The target is the bacterial small ribosomal subunit protein bS16.

Target sequence: MPVKMRLKRLGTKKRPCYRIVVADVRSPRDGQVVEEVGLYQPLTDPATIEINEEAAIKHIMNGVMPTQTVKGLLKKKGILAKIHELKSKKK

Starting nanobody (VHH), numbered sequentially along the chain: QVQLVESGGGLVRPGGSLRLSCAASGSISSFFATGWYRQAPGKQRELVARIAIDGGIGYADSVKGRFTISRDNAKNAVYLQMNSLKPEDTAVYYCNAVRLDGDYIEYWGQGTQVTVSS

Modelled complex:
């Protein structure tokens, strides 16, 4: 049962807001999610990127694959670098 | 590597209009956000208008109702229509874009001067 870390669009018309979520790849975009791990608001100044680092690392270390867009946000927040260090240390 | 090149700046009287263009050397349909910032002398750079990949648009309160952002994916261009210009709109205007493709990459143009003066 593959799960992905992806953006889920929230809100409505004027101010797009995205949750960063862990969800089954077969779930509808508006369907249930396993966990919400962050928030991305591309139109704020500066753009808002908030990620629960511990939750995101836990899921990725357990094999959850981020989409390319989420991977970019994780990299911006330095989370990919931390994951790389953890894997290099074998623990 | 994407390059952003602004054009359309210049000198205009208060109440006038200008249309800024930002030409991209690559496809703009892949940018998660594109838009315009401006910086007046001695001021911080501020967001003017931005358009997200899903079509959502945001404007600074100071320009809302006077400026309109648009994009043309076929021409790889982003536009800022500036109407009812005021002296306080005088600034260097910068095109900006964000790509999310395994990385968070921010691109900036060189800027184009807009001067609103009698």
């Amino acid at each position: 049962m593959p799960v992905k870390m992806r953006l889920k669009r929230l809100g409505t018309k004027k101010r797009p807001c995205y949750r960063i979520v862990v969800a089954d790849v077969r779930s509808p975009r508006d369907g249930q999610v396993v966990e919400e791990v962050g928030l991305y608001q591309p139109l704020t100044d500066p753009a808002t990127i908030e990620i629960n680092e511990e939750a995101a690392i836990k899921h990725i270390m357990n094999g959850v694959m981020p989409t390319q867009t989420v991977k970019g946000l994780l990299k911006k927040k330095g989370i990919l670098a931390k994951i790389h260090e953890l894997k290099s240390k074998k623990k | 590597q994407v390059q952003l090149v602004e054009s359309g700046g210049g000198l205009v009287r208060p109440g006038g209009s200008l249309r800024l263009s930002c030409a991209a050397s690559g496809s703009i349909s892949s940018f998660f956000a594109t838009g315009w910032y401006r910086q007046a002398p001695g001021k911080q750079r501020e967001l003017v208008a931005r358009i997200a990949i899903d079509g959502g648009i945001g404007y600074a309160d100071s320009v809302k109702g006077r400026f309109t952002i648009s994009r043309d994916n076929a021409k790889n261009a982003v536009y800022l229509q500036m109407n009812s210009l005021k002296p306080e709109d005088t600034a260097v205007y910068y095109c900006n874009a964000v790509r999310l493709d395994g990385d968070y990459i921010e691109y900036w143009g060189q800027g184009t001067q807009v001067t609103v003066s009698s």

All structures and outcomes here are computed, so each verdict reflects a prediction and not a lab measurement.

## Variant 1: N96M

The nanobody's N96, at the base of CDR3, has no steady contact with the target. Changing it to methionine reduces predicted binding. M96 makes no steady contact either, and binder R50 gains a hydrogen bond to the backbone of target T44, so the contacts don't explain the drop.

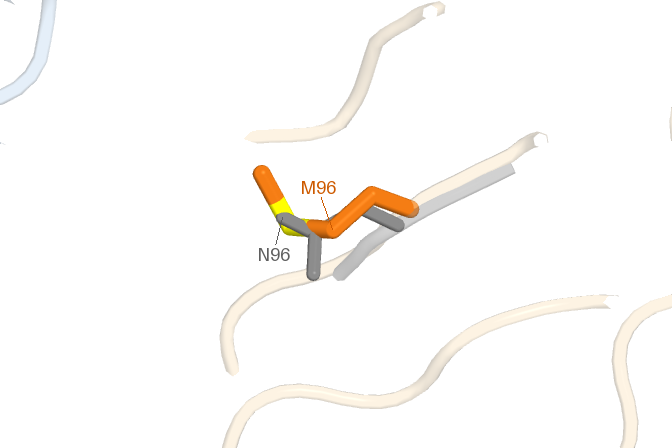
N96M, with the old side chain gray and the new one orange; target residues, blue in these close-ups, are too distant to appear. Only one of the repeated predictions is pictured each time, with dashes for its possible hydrogen bonds; the description keeps to bonds found in a majority of the models.

## Variant 2: T34V, A52L, I53R

In CDR2, A52 grazes target P16, P42 and L43, while its neighbor I53 and CDR1's T34 have no regular partners. This variant is predicted to bind far worse, with no reliable pose. Leucine might fit poorly against the target loops, but the three changes can't be separated.

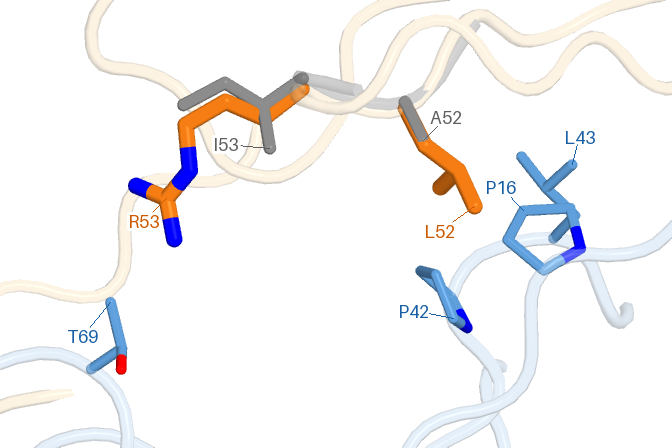
A52L and I53R on the parent's pose, with target P16, P42, L43 and T69.

## Variant 3: G56M, D101T, G102P

G56 in CDR2 lightly touches target P16 and L43. In CDR3, D101 and G102 both hydrogen-bond to target Q68, the glycine backbone to backbone. Predicted binding is sharply reduced, and the nanobody can't be placed confidently. Proline is a plausible culprit, since it lacks a backbone NH and can't adopt many of glycine's conformations.

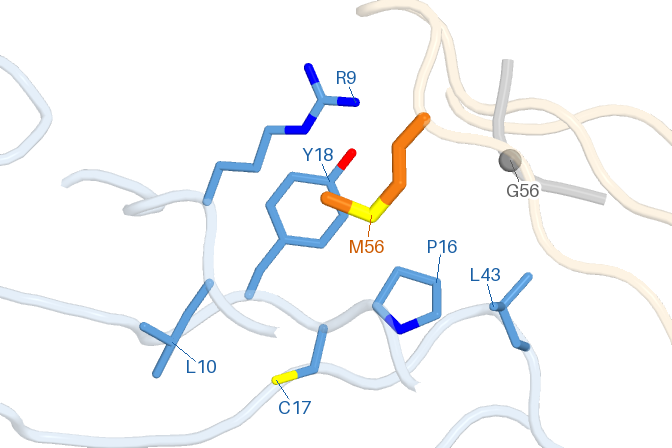
G56M, with target residues including R9, P16, Y18 and L43.

## Variant 4: D101P

Here only D101, the CDR3 aspartate bonded to target Q68, changes. The result is much worse predicted binding and no trustworthy pose. Proline may remove that hydrogen bond, distort the surrounding loop, or both.

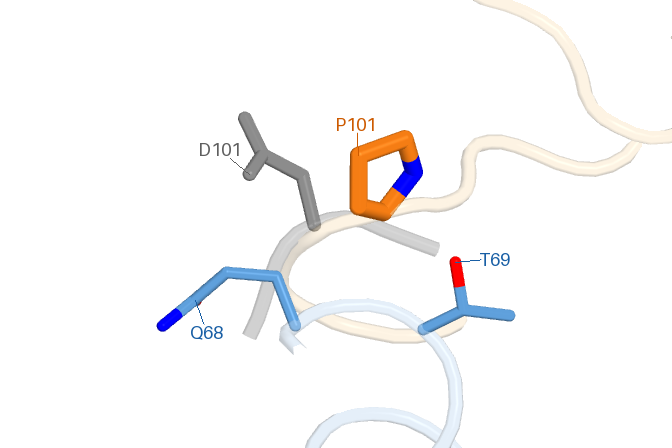
D101P beside target Q68 and T69.

## Variant 5: I57V, G102Y, D103Y

CDR2's I57 brushes target K14 and L43. G102 pairs with the backbone of target Q68, and D103 packs against target K75 and forms a salt bridge with it. Predicted binding is greatly reduced, leaving the pose uncertain. Two tyrosines replace a flexible residue and a negative charge, either of which CDR3 may need along this target helix.

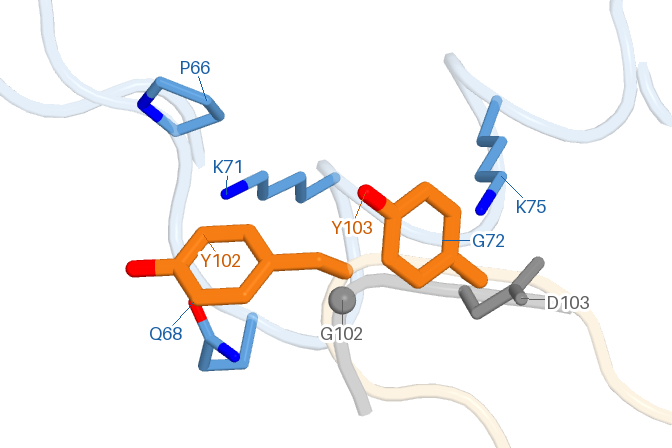
G102Y and D103Y on the parent's pose, near target Q68, K71, G72 and K75.

## Variant 6: D103A

Alanine replaces the binder aspartate that pairs with target K75. The variant is predicted to bind far worse, and no dependable complex emerges. This change isolates D103, whose carboxylate probably matters because the facing helix is rich in lysine.

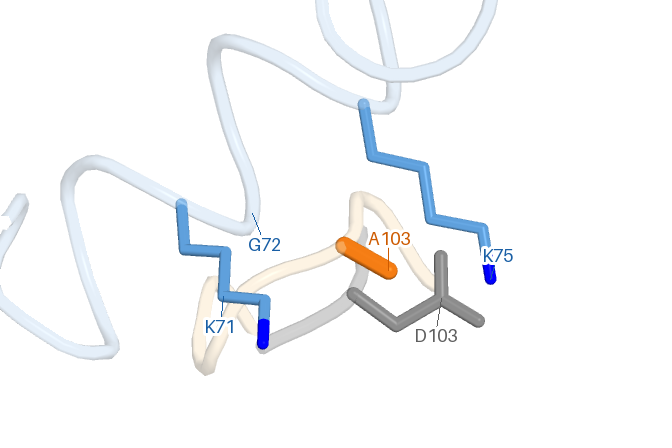
D103A on the parent's pose, with target K71, G72 and K75.

## Variant 7: L100A

CDR3's L100 rests against target Y40, T69 and L73. Trimming it to alanine strongly reduces predicted binding, with no clear docking position. A methyl group is likely too short to cover this largely hydrophobic patch between strand and helix.

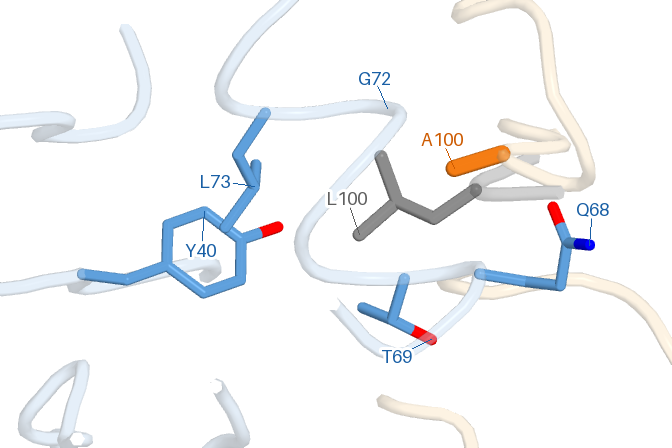
L100A among target Y40, Q68, T69, G72 and L73.

## Variant 8: I57V, L100K

Lysine now takes L100's place against target Y40, T69 and L73, and valine replaces I57 near target K14 and L43. Predicted binding is again far worse and the pose unresolved. Burying a positive charge in that patch seems the likelier problem, though I57V isn't tested alone.

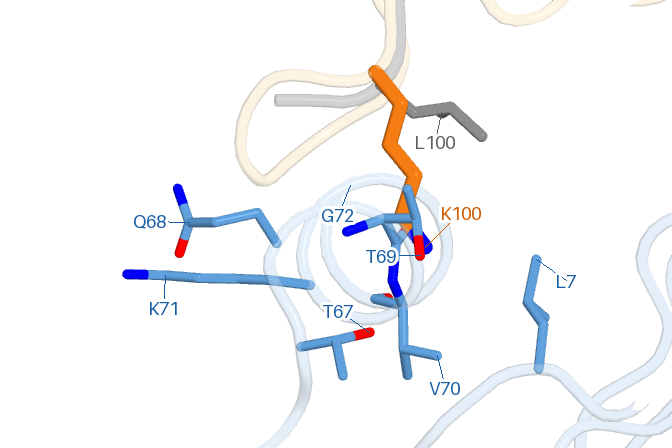
L100K on the parent's pose, with target L7 and the stretch from T67 to G72.

## Variant 9: T34V, A52E

Binder T34 has no lasting target contact, and A52 only skims target P16, P42 and L43. Predicted binding is improved, and this variant becomes the parent.

E52 forms a salt bridge with target R9, hydrogen-bonds to Y18, and lies against P16 and L43. Glutamate seems well suited here, with methylenes for the nonpolar loop residues and a carboxylate that reaches polar partners on the strands. V34 makes no steady contact, although it could contribute indirectly.

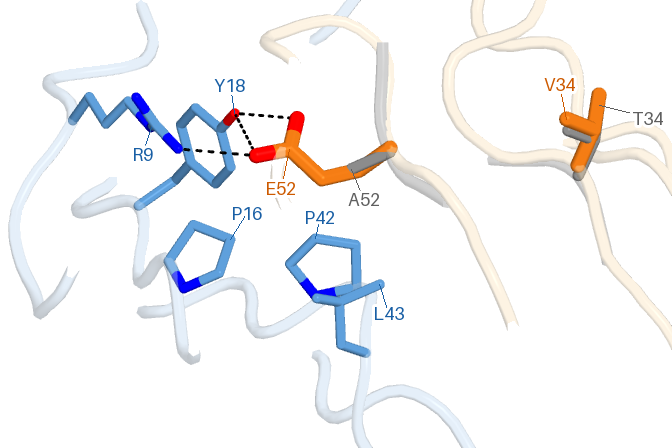
A52E and T34V, with target R9, P16, Y18, P42 and L43.

## Variant 10: A33D, E52F, L100I

In the new parent, CDR1's A33 has no steady partner, E52 engages target R9, Y18, P16 and L43, and L100 contacts target Y40, T69, G72 and L73. The combination is predicted to bind much worse.

I100 keeps leucine's partners. F52 packs against target P16, P42 and L43 but gives up the salt bridge and hydrogen bond, while D33 just reaches target Y40 and P42. Binder F32 also loses target P42, and framework L47 loses its packing and backbone hydrogen bond with target D45. Removing a well-paired charge and adding one beside nonpolar residues could both hurt.

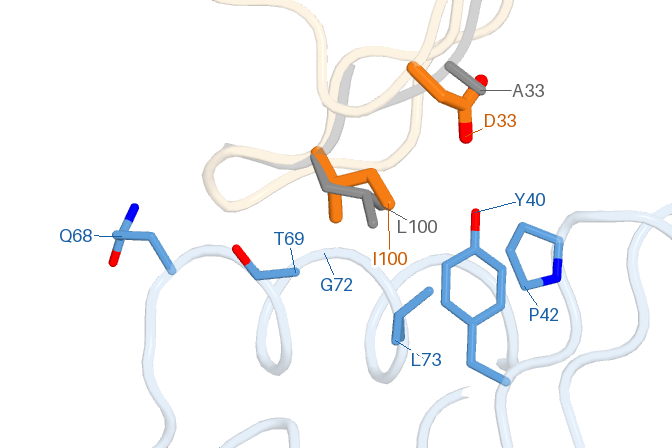
L100I and A33D, with target residues including Y40, P42, T69 and L73.

## Variant 11: D54Q

CDR2's D54 hydrogen-bonds to target Y18 in the parent, but no longer has the salt bridge to target R9 that it had at the start. Glutamine improves predicted binding and is carried forward. Q54 packs against R9 in place of the Y18 bond. With binder E52 already pairing with that arginine, a neutral residue may avoid crowding two negative charges together.

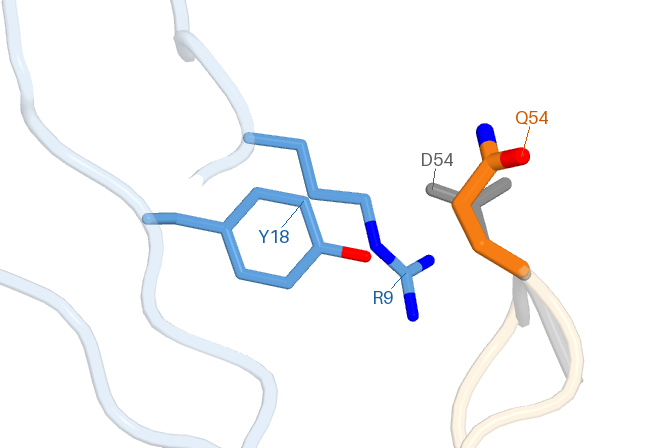
D54Q next to target R9 and Y18.

## Variant 12: A33D, Q54D

Aspartate replaces both A33, still without a steady contact, and Q54, which leans on target R9. Predicted binding is heavily reduced, and no convincing pose is found. Q54D undoes the previous gain, and D33 may add the cost of an unpaired charge near target Y40 and P42.

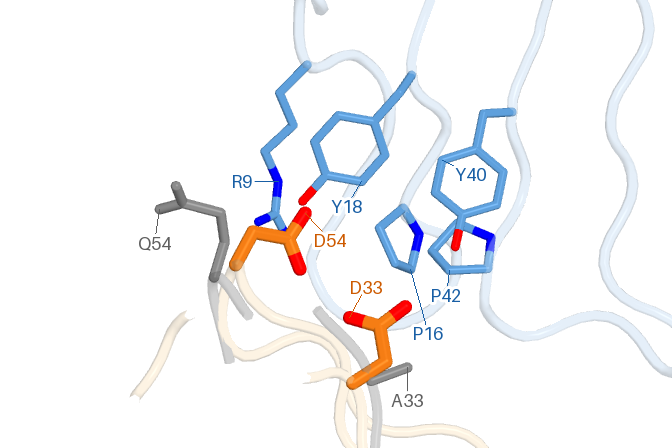
Q54D and A33D on the parent's pose, with target R9, P16, Y18, Y40 and P42.

## Variant 13: E52L, G56Y, D103N

Binder E52 and D103 form salt bridges with target R9 and K75, respectively, while G56 sits at the fringe of target R9, K13, P16 and L43. This variant is predicted to bind far worse and can't be positioned reliably. Losing both charge pairs is a reasonable explanation, with tyrosine's bulk another possible burden.

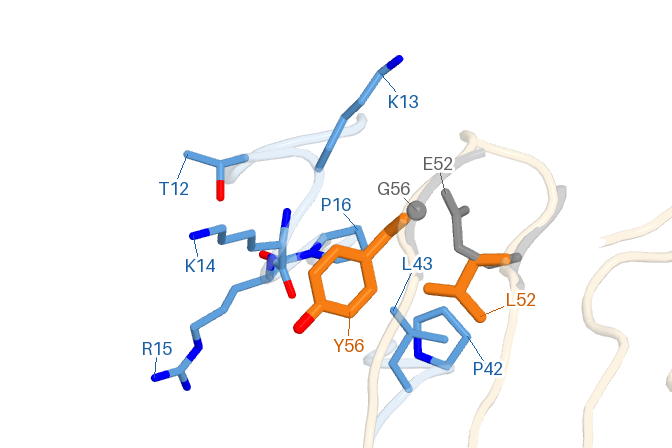
E52L and G56Y on the parent's pose, with target T12 through P16, P42 and L43.

## Variant 14: F32A, Y104L

CDR1's F32 nestles against target L7, Y18, Y40 and P42, and CDR3's Y104 against target I49, L73 and K76. Replacing both greatly reduces predicted binding and leaves the complex poorly defined. The rings probably cover nonpolar surface that smaller side chains can't, though their separate contributions are unknown.

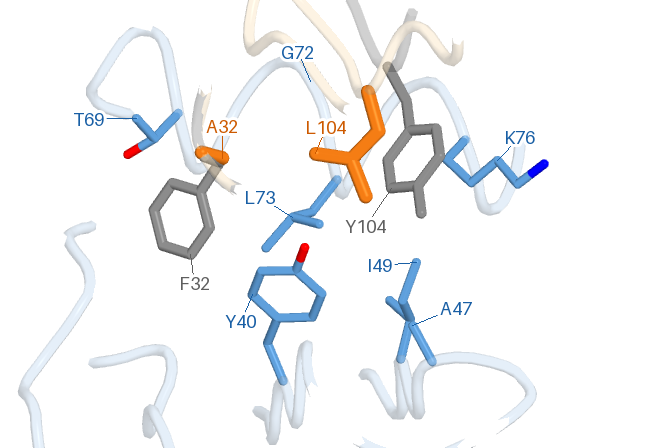
Y104L and F32A on the parent's pose, with target residues including Y40, I49, L73 and K76.

## Variant 15: G56L, V98G, L100G

G56 has only glancing contacts around target P16, CDR3's V98 grazes target Y40, and L100 fills the patch by target Y40 and L73. Predicted binding is much worse, without a credible pose. That fits L100A, since glycine removes still more side chain, and two new glycines may also loosen CDR3.

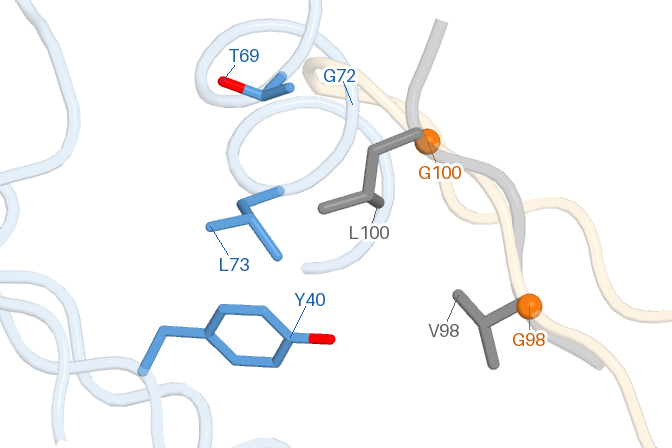
L100G and V98G on the parent's pose, with target Y40, T69, G72 and L73.

## Variant 16: R50W, I51T, N96M

In CDR2, R50 packs against target L43 and I51 just touches it, while CDR3's N96 has no steady contact. The variant is predicted to bind better, and all three changes are kept.

W50 spreads across target R15, P16 and L43, T51 has no steady contact, and M96 brushes target P42 and L43. Binder A33 now packs against those same two residues, and framework Y37 hydrogen-bonds to the L43 backbone. In exchange, binder F32 loses target P42, and binder L47 loses its contacts with target D45.

Tryptophan plausibly suits this surface by offering a broad ring and removing a positive charge near target R15, but no variant isolates it. N96M alone reduces predicted binding in the starting design, so here it may either help in its new surroundings or be a cost the other changes outweigh.

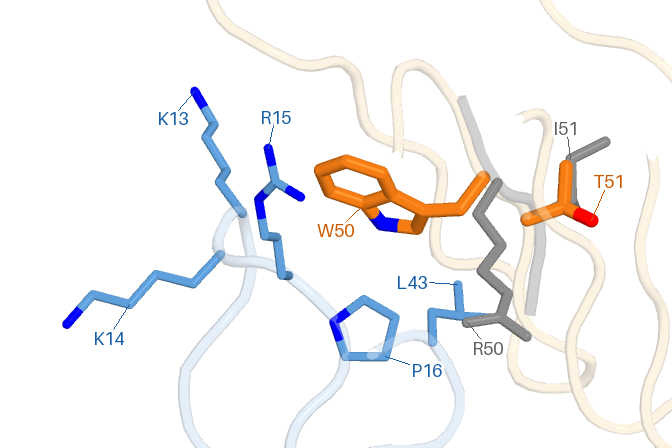
R50W and I51T, with the old binder overlaid on the new pose beside target K13 through P16 and L43.

## What bS16 wants from a binder

Variant 16 is the best overall. It carries T34V, R50W, I51T, A52E, D54Q and N96M, has a confidently modelled interface, and is predicted to bind far better than the start.

Final sequence: QVQLVESGGGLVRPGGSLRLSCAASGSISSFFAVGWYRQAPGKQRELVAWTEIQGGIGYADSVKGRFTISRDNAKNAVYLQMNSLKPEDTAVYYCMAVRLDGDYIEYWGQGTQVTVSS

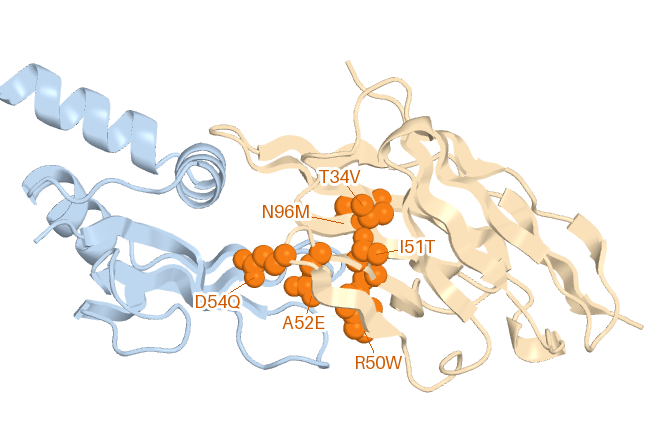
The final complex, with the target pale blue, the binder pale orange and the changed side chains as orange spheres.

The predictions favor substantial hydrophobic side chains around target Y40 and the neighboring helix. Binder L100 has the clearest support, and the aromatics F32 and Y104 are supported as a pair. They also favor two well-placed acids: D103 facing target K75, and E52, introduced with T34V, reaching target R9 and Y18. With E52 present, neutral glutamine is preferred to aspartate at binder position 54.

Against the target loops carrying R15, P16, P42 and L43, the favored design presents a broad W50 and a small A33. Its framework adds Y37's hydrogen bond and a salt bridge from R45 to target D45, while G102 holds the backbone of target Q68.

The predictions argue against shrinking L100, removing D103's carboxylate or putting proline at binder position 101. Lysine at 100, aspartate at 33, large hydrophobic residues at 52 or 56, and replacements for G102 also look unfavorable, though that evidence comes only from combined changes.